# Residue replacements in an antibody Fv against a mouse complement C1r-B Sushi domain

Target, a Sushi domain of mouse complement C1r-B subcomponent: KNCGQPQSLSNGDFRYITTKGVTTYEASIQYHCHEPYYKMLTRAGSSESMRGIYTCTAQGIWKNEEEGEKMPRCLP

Starting Fv: VH: QVQLVQSGAEVKKPGSSVKVSCKASGYNFTVYYYHWVRQAPGQGLEWMGEIAADDGETDYNQRFKGRVTITADESTSTAYMELSSLRSEDTAVYYCARVNPNLGLGLAIWGQGTLVTVSS VL: DIVMTQTPLSLSVTPGQPASISCRSSQSLVDKDGFNLLHWYLQKPGQSPQLLIYEASNRASGVPDRFSGSGSGTDFTLKISRVEAEDVGVYYCMQNFESPPTFGQGTKLEIK

In silico complex, binder last:
């Protein structure tokens, strides 16, 4: 299954953690915000190591273990 | 659990070639780069090259001047490193490695290493 | 190639005392997205390298909090707040900012 091009992130960007340009099942990307002006909105108690990391599921959807299918948000 | 399991130790003569295997278990083989790093006895670590397992694109350390060939076989989830025209200086432990996606771009997953001894 | 210089090359430390290892790169390791592509490894005797710190300051899973990394650009430091017997081995810094990835020459840590 292919998740396709990751959605663009307002006031942020992403990088590939796995092979660049590969968006198939189990591929992983990491969103990040344009610091220092923008910071990623996080929940209390969330894992720092999982912040912004989305993995392509078998259903063809980018998913974060804590935020699900919801895109991250970069706030001033 | 993700493991990289390498082939066993080898003894080779100068001028010959060696091919070391690195079998990946667990997750999808094709989404990763597989890296090869060697370490001569009592020496530091030296990166040899990498392969993108999805399309076979490689990047090699020029220090080896075309003596290294890295390949990947999706059907067996195995990466290979072949080093040709062996010299005594190539005696080393050869490691394969890849990222753990939860740990950024650090090489978090390493094979157990394969000792290659080059002697007459 | 980016040259990675570690100091000191050898440390002998009394158990419970702190240790500090420096890694200096010949050029900045900050990528276009602001990440420092500098990583620290420990190779215990007879073992494969194990990742301790990724991207300058993030501890890998399972690494005790007595290990910390700091620095940016060209100057990086690994600190061990209280050295324990299990910390014996050779520490390497590594950059993967540009090809070829390169390692420092290693710092051997021994217990006094």
């Amino acid at each position: 299954k292919n998740c396709g091009q990751p959605q663009s992130l307002s006031n942020g960007d992403f990088r590939y953690i796995t092979t660049k340009g590969v968006t198939t099942y189990e591929a992983s990307i990491q969103y990040h915000c344009h610091e220092p002006y923008y910071k990623m909105l996080t929940r209390a108690g969330s894992s720092e190591s999982m912040r912004g990391i989305y993995t392509c599921t078998a259903q063809g959807i980018w998913k974060n273990e804590e935020e699900g299918e919801k895109m991250p948000r970069c706030l001033p | 659990q993700v493991q990289l399991v390498q082939s066993g130790a080898e003894v080779k003569k100068p001028g010959s070639s060696v091919k070391v295997s690195c079998k990946a278990s667990g997750y999808n083989f094709t989404v990763y780069y597989y890296h090869w790093v060697r370490q001569a006895p009592g020496q530091g670590l030296e990166w040899m090259g990498e392969i993108a397992a999805d399309d076979g694109e490689t990047d090699y350390n020029q220090r080896f001047k075309g003596r290294v060939t890295i390949t990947a076989d999706e059907s067996t989830s195995t990466a290979y490193m072949e080093l040709s025209s062996l010299r005594s200086e190539d005696t080393a432990v050869y490691y394969c490695a890849r990222v753990n996606p939860n740990l950024g771009l650090g090489l978090a997953i390493w094979g157990q290493g394969t000792l290659v001894t080059v002697s007459s | 190639d980016i040259v990675m210089t570690q100091t000191p090359l050898s440390l002998s430390v009394t158990p419970g005392q702190p240790a500090s290892i420096s890694c200096r790169s010949s050029q900045s390791l900050v990528d276009k997205d602001g990440f420092n592509l500098l990583h620290w490894y420990l190779q215990k005797p007879g073992q494969s390298p194990q990742l301790l710190i990724y991207e300058a300051s993030n501890r890998a899973s399972g690494v005790p909090d007595r290990f910390s990394g700091s620095g940016s650009g060209t100057d990086f430091t690994l600190k061990i707040s209280r050295v324990e017997a299990e910390d014996v081995g050779v520490y390497y810094c590594m950059q993967n900012f540009e090809s070829p990835p390169t390692f420092g020459q290693g710092t051997k840590l021994e217990i006094k």

In the starting complex, CDR-H1 lay against target T18, T19, V22 and Y25 to A27. CDR-H3 reached target R15, I17, S28 and M50, while VL met the strand residues R15 and H32. Numbering is sequential along each chain; binder residues carry VH or VL, and unprefixed residues are the target's. All structures and effects on binding came from computational prediction, not from experiment. The starting Fv was the first running best.

## 1. VL D33E + VL F35T

Variant VL D33E + VL F35T gave a predicted affinity loss. In CDR-L1, VL D33 had hydrogen-bonded to H32, and VL F35 had rested against R15 and H32. The variant had no reliable pose; either the longer acid or the missing ring could have been responsible.

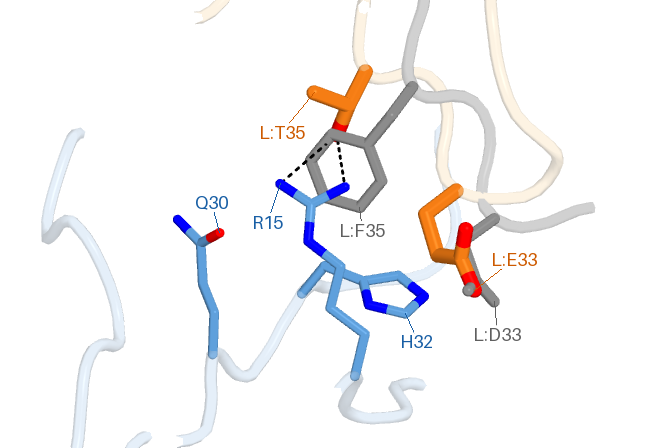
VL D33E + VL F35T, with old side chains in gray, new ones in orange, and target R15, Q30 and H32 in blue. Only one of the repeated predictions is pictured each time, with dashes for its possible hydrogen bonds; the description keeps to bonds found in a majority of the models.

## 2. VH Y27N + VH G104I

In the VH Y27N + VH G104I variant, modelled binding was far weaker than in the running best. VH Y27 in CDR-H1 had leaned on E26, and VH G104 in CDR-H3 had grazed R15 and I17. No dependable pose emerged. Isoleucine may have crowded the loop, but neither replacement was tested alone.

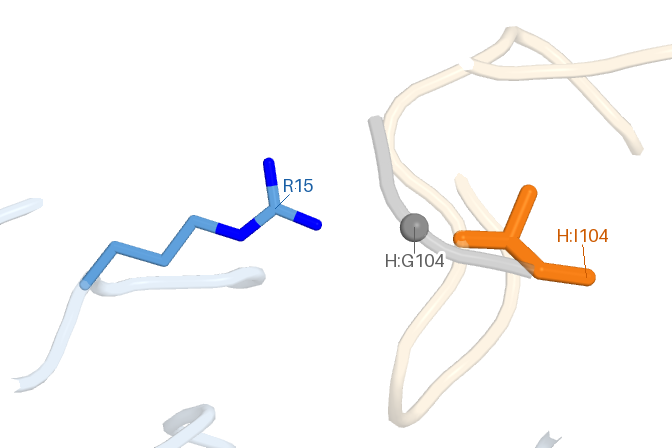
VH G104I near R15, overlaid on the earlier pose.

## 3. VL F35E

VL F35E produced a much looser predicted binder than the running best. Although glutamate could in principle pair with R15, the Fv could not be placed with confidence. This suggested that the ring's packing against R15 and H32 mattered more than a complementary charge.

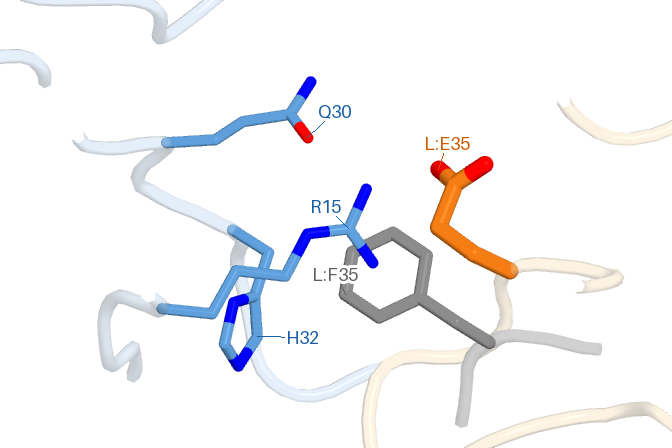
VL F35E with R15, Q30 and H32.

## 4. VH V99Y

Variant VH V99Y showed a large loss of predicted affinity. This CDR-H3 valine had only brushed I17, yet its replacement left the pose uncertain, perhaps because there was no room for a ring.

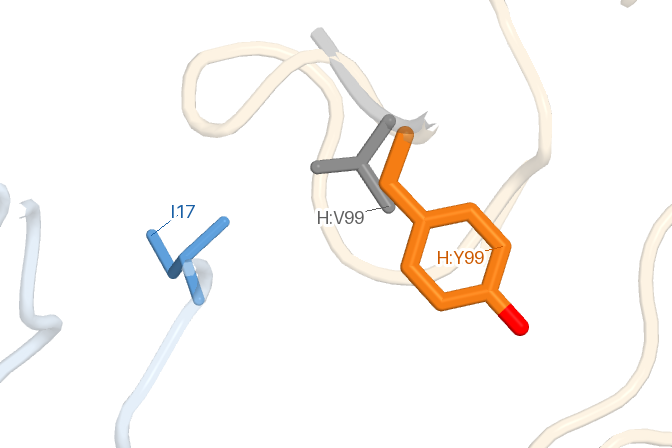
VH V99Y near I17, overlaid on the earlier pose.

## 5. VH L105I + VL D33P + VL F35Y

With VH L105I + VL D33P + VL F35Y, computed binding was much weaker than in the running best. VH L105 in CDR-H3 had covered R15 and I17, and the VL pair had held H32. Proline cannot supply aspartate's side-chain hydrogen bond, but with three changes and no trustworthy pose, the cause remained open.

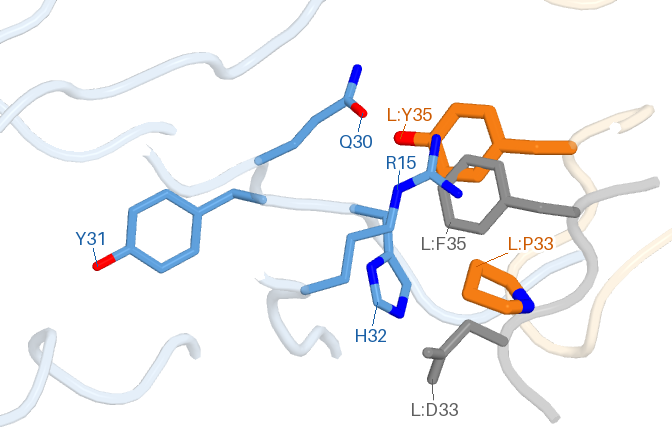
VL D33P + VL F35Y with R15, Q30, Y31 and H32.

## 6. VH V31L + VH Y33D

VH V31L + VH Y33D yielded an Fv expected to bind far more loosely than the running best. In CDR-H1, VH V31 had nestled among T18, V22, E26 and A27, and both replaced residues had hydrogen-bonded to T19 through their backbones. The new arrangement was unresolved; leucine may have been too large for the valine's place.

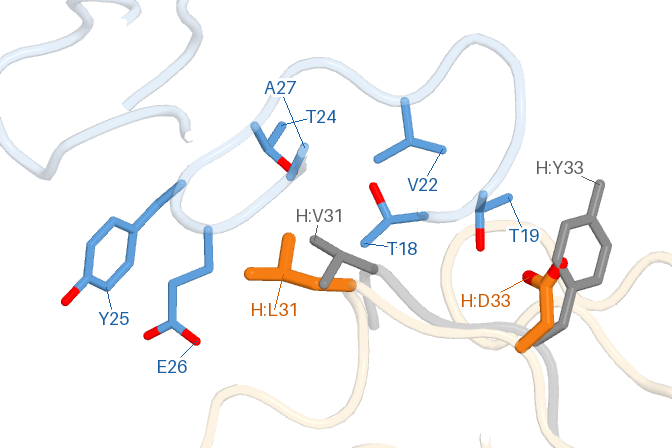
VH V31L + VH Y33D near T18, T19, V22, E26 and A27, overlaid on the earlier pose.

## 7. VH Y27F + VH L105V

Variant VH Y27F + VH L105V was about level with the running best in predicted affinity and was not kept. VH F27 only skimmed E26, and VH V105 lightly touched R15, Y16 and I17. The closer packing of the original residues therefore appeared dispensable.

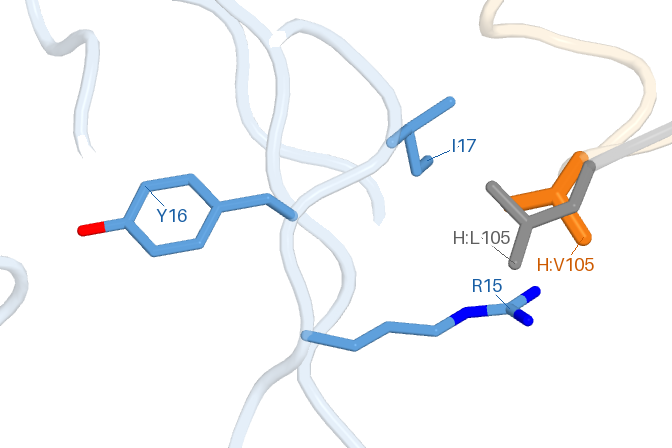
VH L105V with R15, Y16 and I17.

## 8. VH L105K

In the VH L105K variant, modelled binding was about as strong as in the running best. Packing against R15 and I17 gave way to glancing contact with R15 and Y16, and VH V31 no longer packed against T18. Even a positive charge near R15 seemed tolerable here, though it was not carried forward.

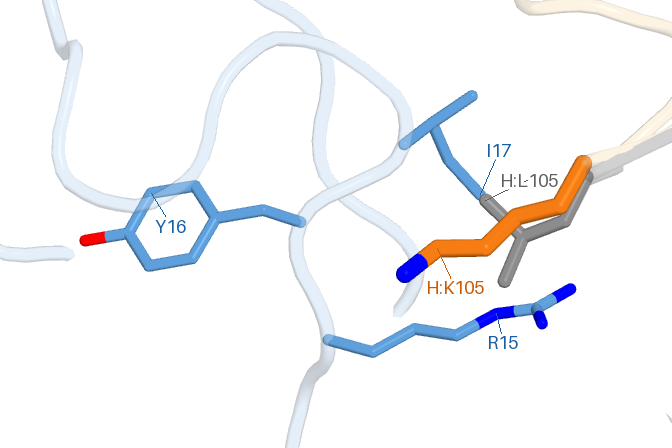
VH L105K with R15, Y16 and I17.

## 9. VH Y32L + VH Y33L + VL E55R

VH Y32L + VH Y33L + VL E55R made a far looser predicted binder than the running best. The tyrosines had lain against T18 and T19, and VL E55 in CDR-L2 had formed a salt bridge with R15. No convincing pose remained, plausibly through charge repulsion, lost aromatic packing or both.

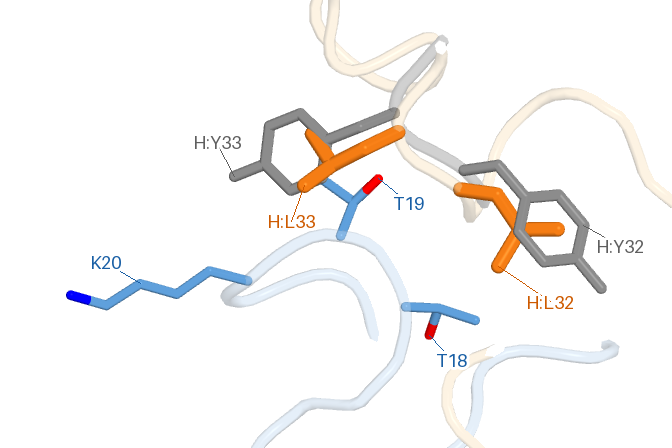
VH Y32L + VH Y33L near T18, T19 and K20, overlaid on the earlier pose.

## 10. VH Y33I + VH N102E

Variant VH Y33I + VH N102E left predicted affinity roughly unchanged and was not retained. VH I33 still sat against T19 but lacked the backbone hydrogen bond. In CDR-H3, VH N102E traded packing against M50 for a hydrogen bond from its backbone to R51. These changes may have been minor or offset each other.

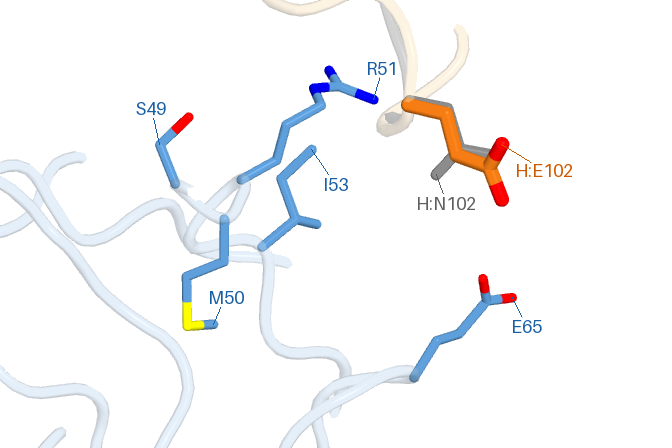
VH N102E with S49, M50, R51, I53 and E65.

## 11. VH V99Y + VL F35N

With VH V99Y + VL F35N, computed binding was far weaker than in the running best. The variant added bulk near I17, removed the ring from R15 and H32, and had no reliable pose. Judging by step 4, the tyrosine alone could have accounted for this.

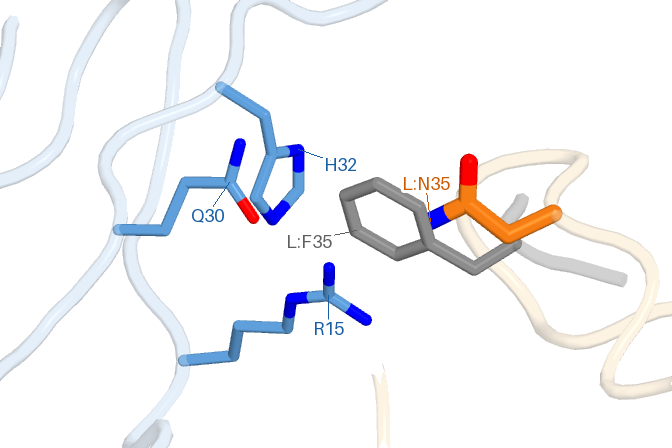
VL F35N near R15, Q30 and H32, overlaid on the earlier pose.

## 12. VH Y33F + VH G104A

VH Y33F + VH G104A gave an Fv predicted to bind much more loosely than the running best. These small changes, beside T19 and beside R15 and I17 respectively, left the pose in doubt. Since VH Y33I had been tolerated in step 10, and step 2 had also removed VH G104, loss of the glycine was the likelier, though unproven, cause.

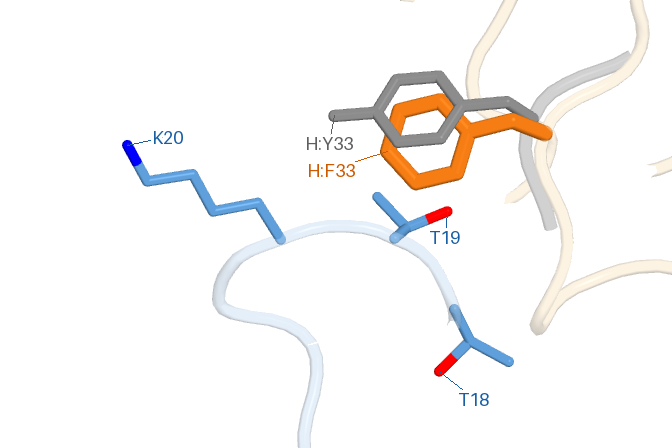
VH Y33F near T18, T19 and K20, overlaid on the earlier pose.

## 13. VL E55W

Variant VL E55W brought a large predicted affinity loss. Tryptophan could not form the salt bridge to R15, and the complex was not confidently placed. The charge pair was probably important, although the indole's bulk may also have interfered.

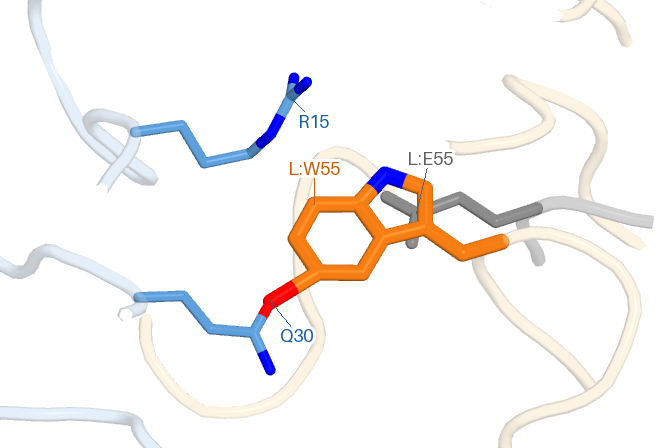
VL E55W with R15 and Q30.

## 14. VH V31H

In the VH V31H variant, modelled binding was much weaker than in the running best, still the starting Fv. No dependable pose was obtained. Like leucine in step 6, histidine may have overfilled the space among T18, V22, E26 and A27, disturbing the backbone bonds to T19.

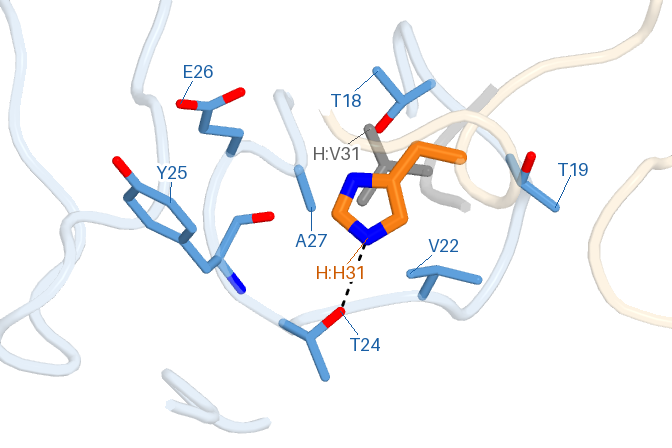
VH V31H with T18, T19, V22, E26 and A27.

## 15. VL P101Y

VL P101Y produced a tighter predicted binder, which became the running best. Neither residue at this CDR-L3 position contacted the target consistently, but VL F35 gained packing against Q30. The benefit was presumably indirect, perhaps through the positioning of neighboring loops.

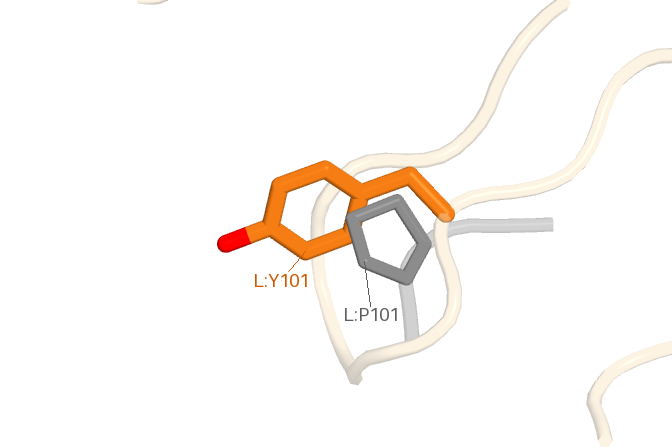
VL P101Y, with no target residue near enough to be drawn.

## 16. VH D54Y + VH D55N

Variant VH D54Y + VH D55N gave a predicted affinity gain and became the running best. In CDR-H2, VH Y54 lay against V22 as the aspartate had, while neither VH D55 nor VH N55 made a lasting contact. A ring should suit a nonpolar valine better than a carboxylate does, but the two replacements were not separated.

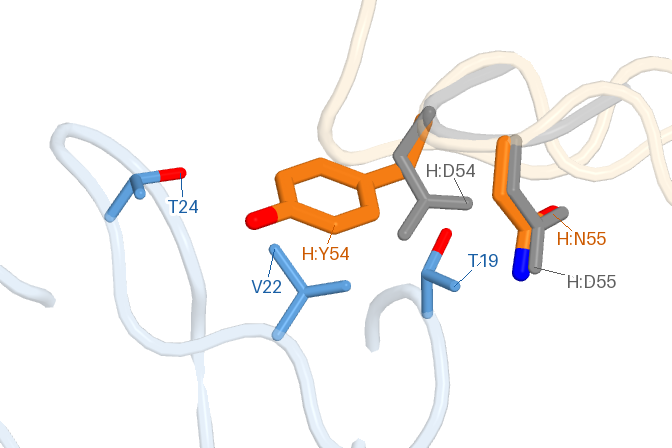
VH D54Y + VH D55N with T19, V22 and T24.

## 17. VH Y33D + VH P101N + VL Y54T

With VH Y33D + VH P101N + VL Y54T, computed binding was stronger than in the running best, and all three were kept. VH Y33 had by then only packed against T19; VH D33 added side-chain and backbone hydrogen bonds to it. In CDR-H3, VH N101 exchanged proline's packing against S28 for hydrogen bonds to the E26 backbone and from its own backbone to S28. The framework replacement VL Y54T removed a faint contact with S49.

Elsewhere, VH V99 settled against I17, VH V31 regained V22, and VH Y32 recovered its backbone bond to T19. The added polar contacts plausibly helped, though no single replacement could be credited. VH Y33D had also featured in step 6, which pointed toward VH V31L or the different background as the problem there.

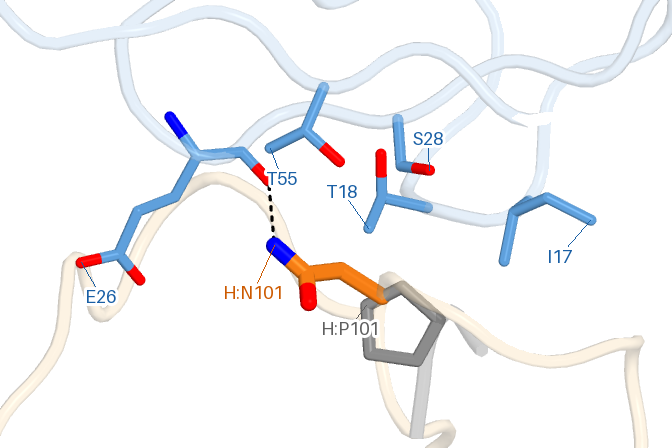
VH P101N with I17, T18, E26, S28 and T55.

## The best design and what the target favored

The step 17 design was the best overall, with far stronger predicted binding than the start. It carried VH Y33D + VH D54Y + VH D55N + VH P101N + VL Y54T + VL P101Y.

Final Fv: VH: QVQLVQSGAEVKKPGSSVKVSCKASGYNFTVYDYHWVRQAPGQGLEWMGEIAAYNGETDYNQRFKGRVTITADESTSTAYMELSSLRSEDTAVYYCARVNNNLGLGLAIWGQGTLVTVSS VL: DIVMTQTPLSLSVTPGQPASISCRSSQSLVDKDGFNLLHWYLQKPGQSPQLLITEASNRASGVPDRFSGSGSGTDFTLKISRVEAEDVGVYYCMQNFESPYTFGQGTKLEIK

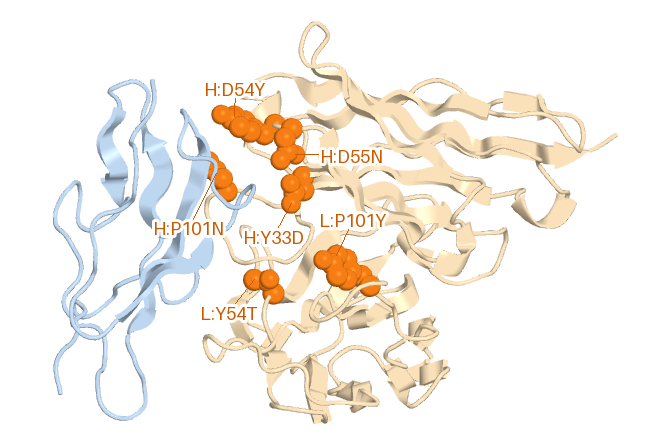
The final complex, with the target in pale blue, the binder in pale orange and side chains differing from the start as orange spheres.

Around T19, V22, E26 and S28, the predictions favored a compact valine at VH 31 and, within combined replacements, an aromatic ring at VH 54 and short hydrogen-bonding side chains at VH 33 and VH 101. VH N28 and VH Y32 supplied further hydrogen bonds. Around R15, Q30 and H32, they favored an acid at VL 55 and phenylalanine at VL 35, with VL D33 bonded to H32 and tyrosine at VL 101 apparently helping indirectly. VH 105 was permissive.

The predictions argued against enlarging VH V31 or VH V99, removing the VL F35 ring or breaking the salt bridge to R15, and, less certainly, against replacing VH G104.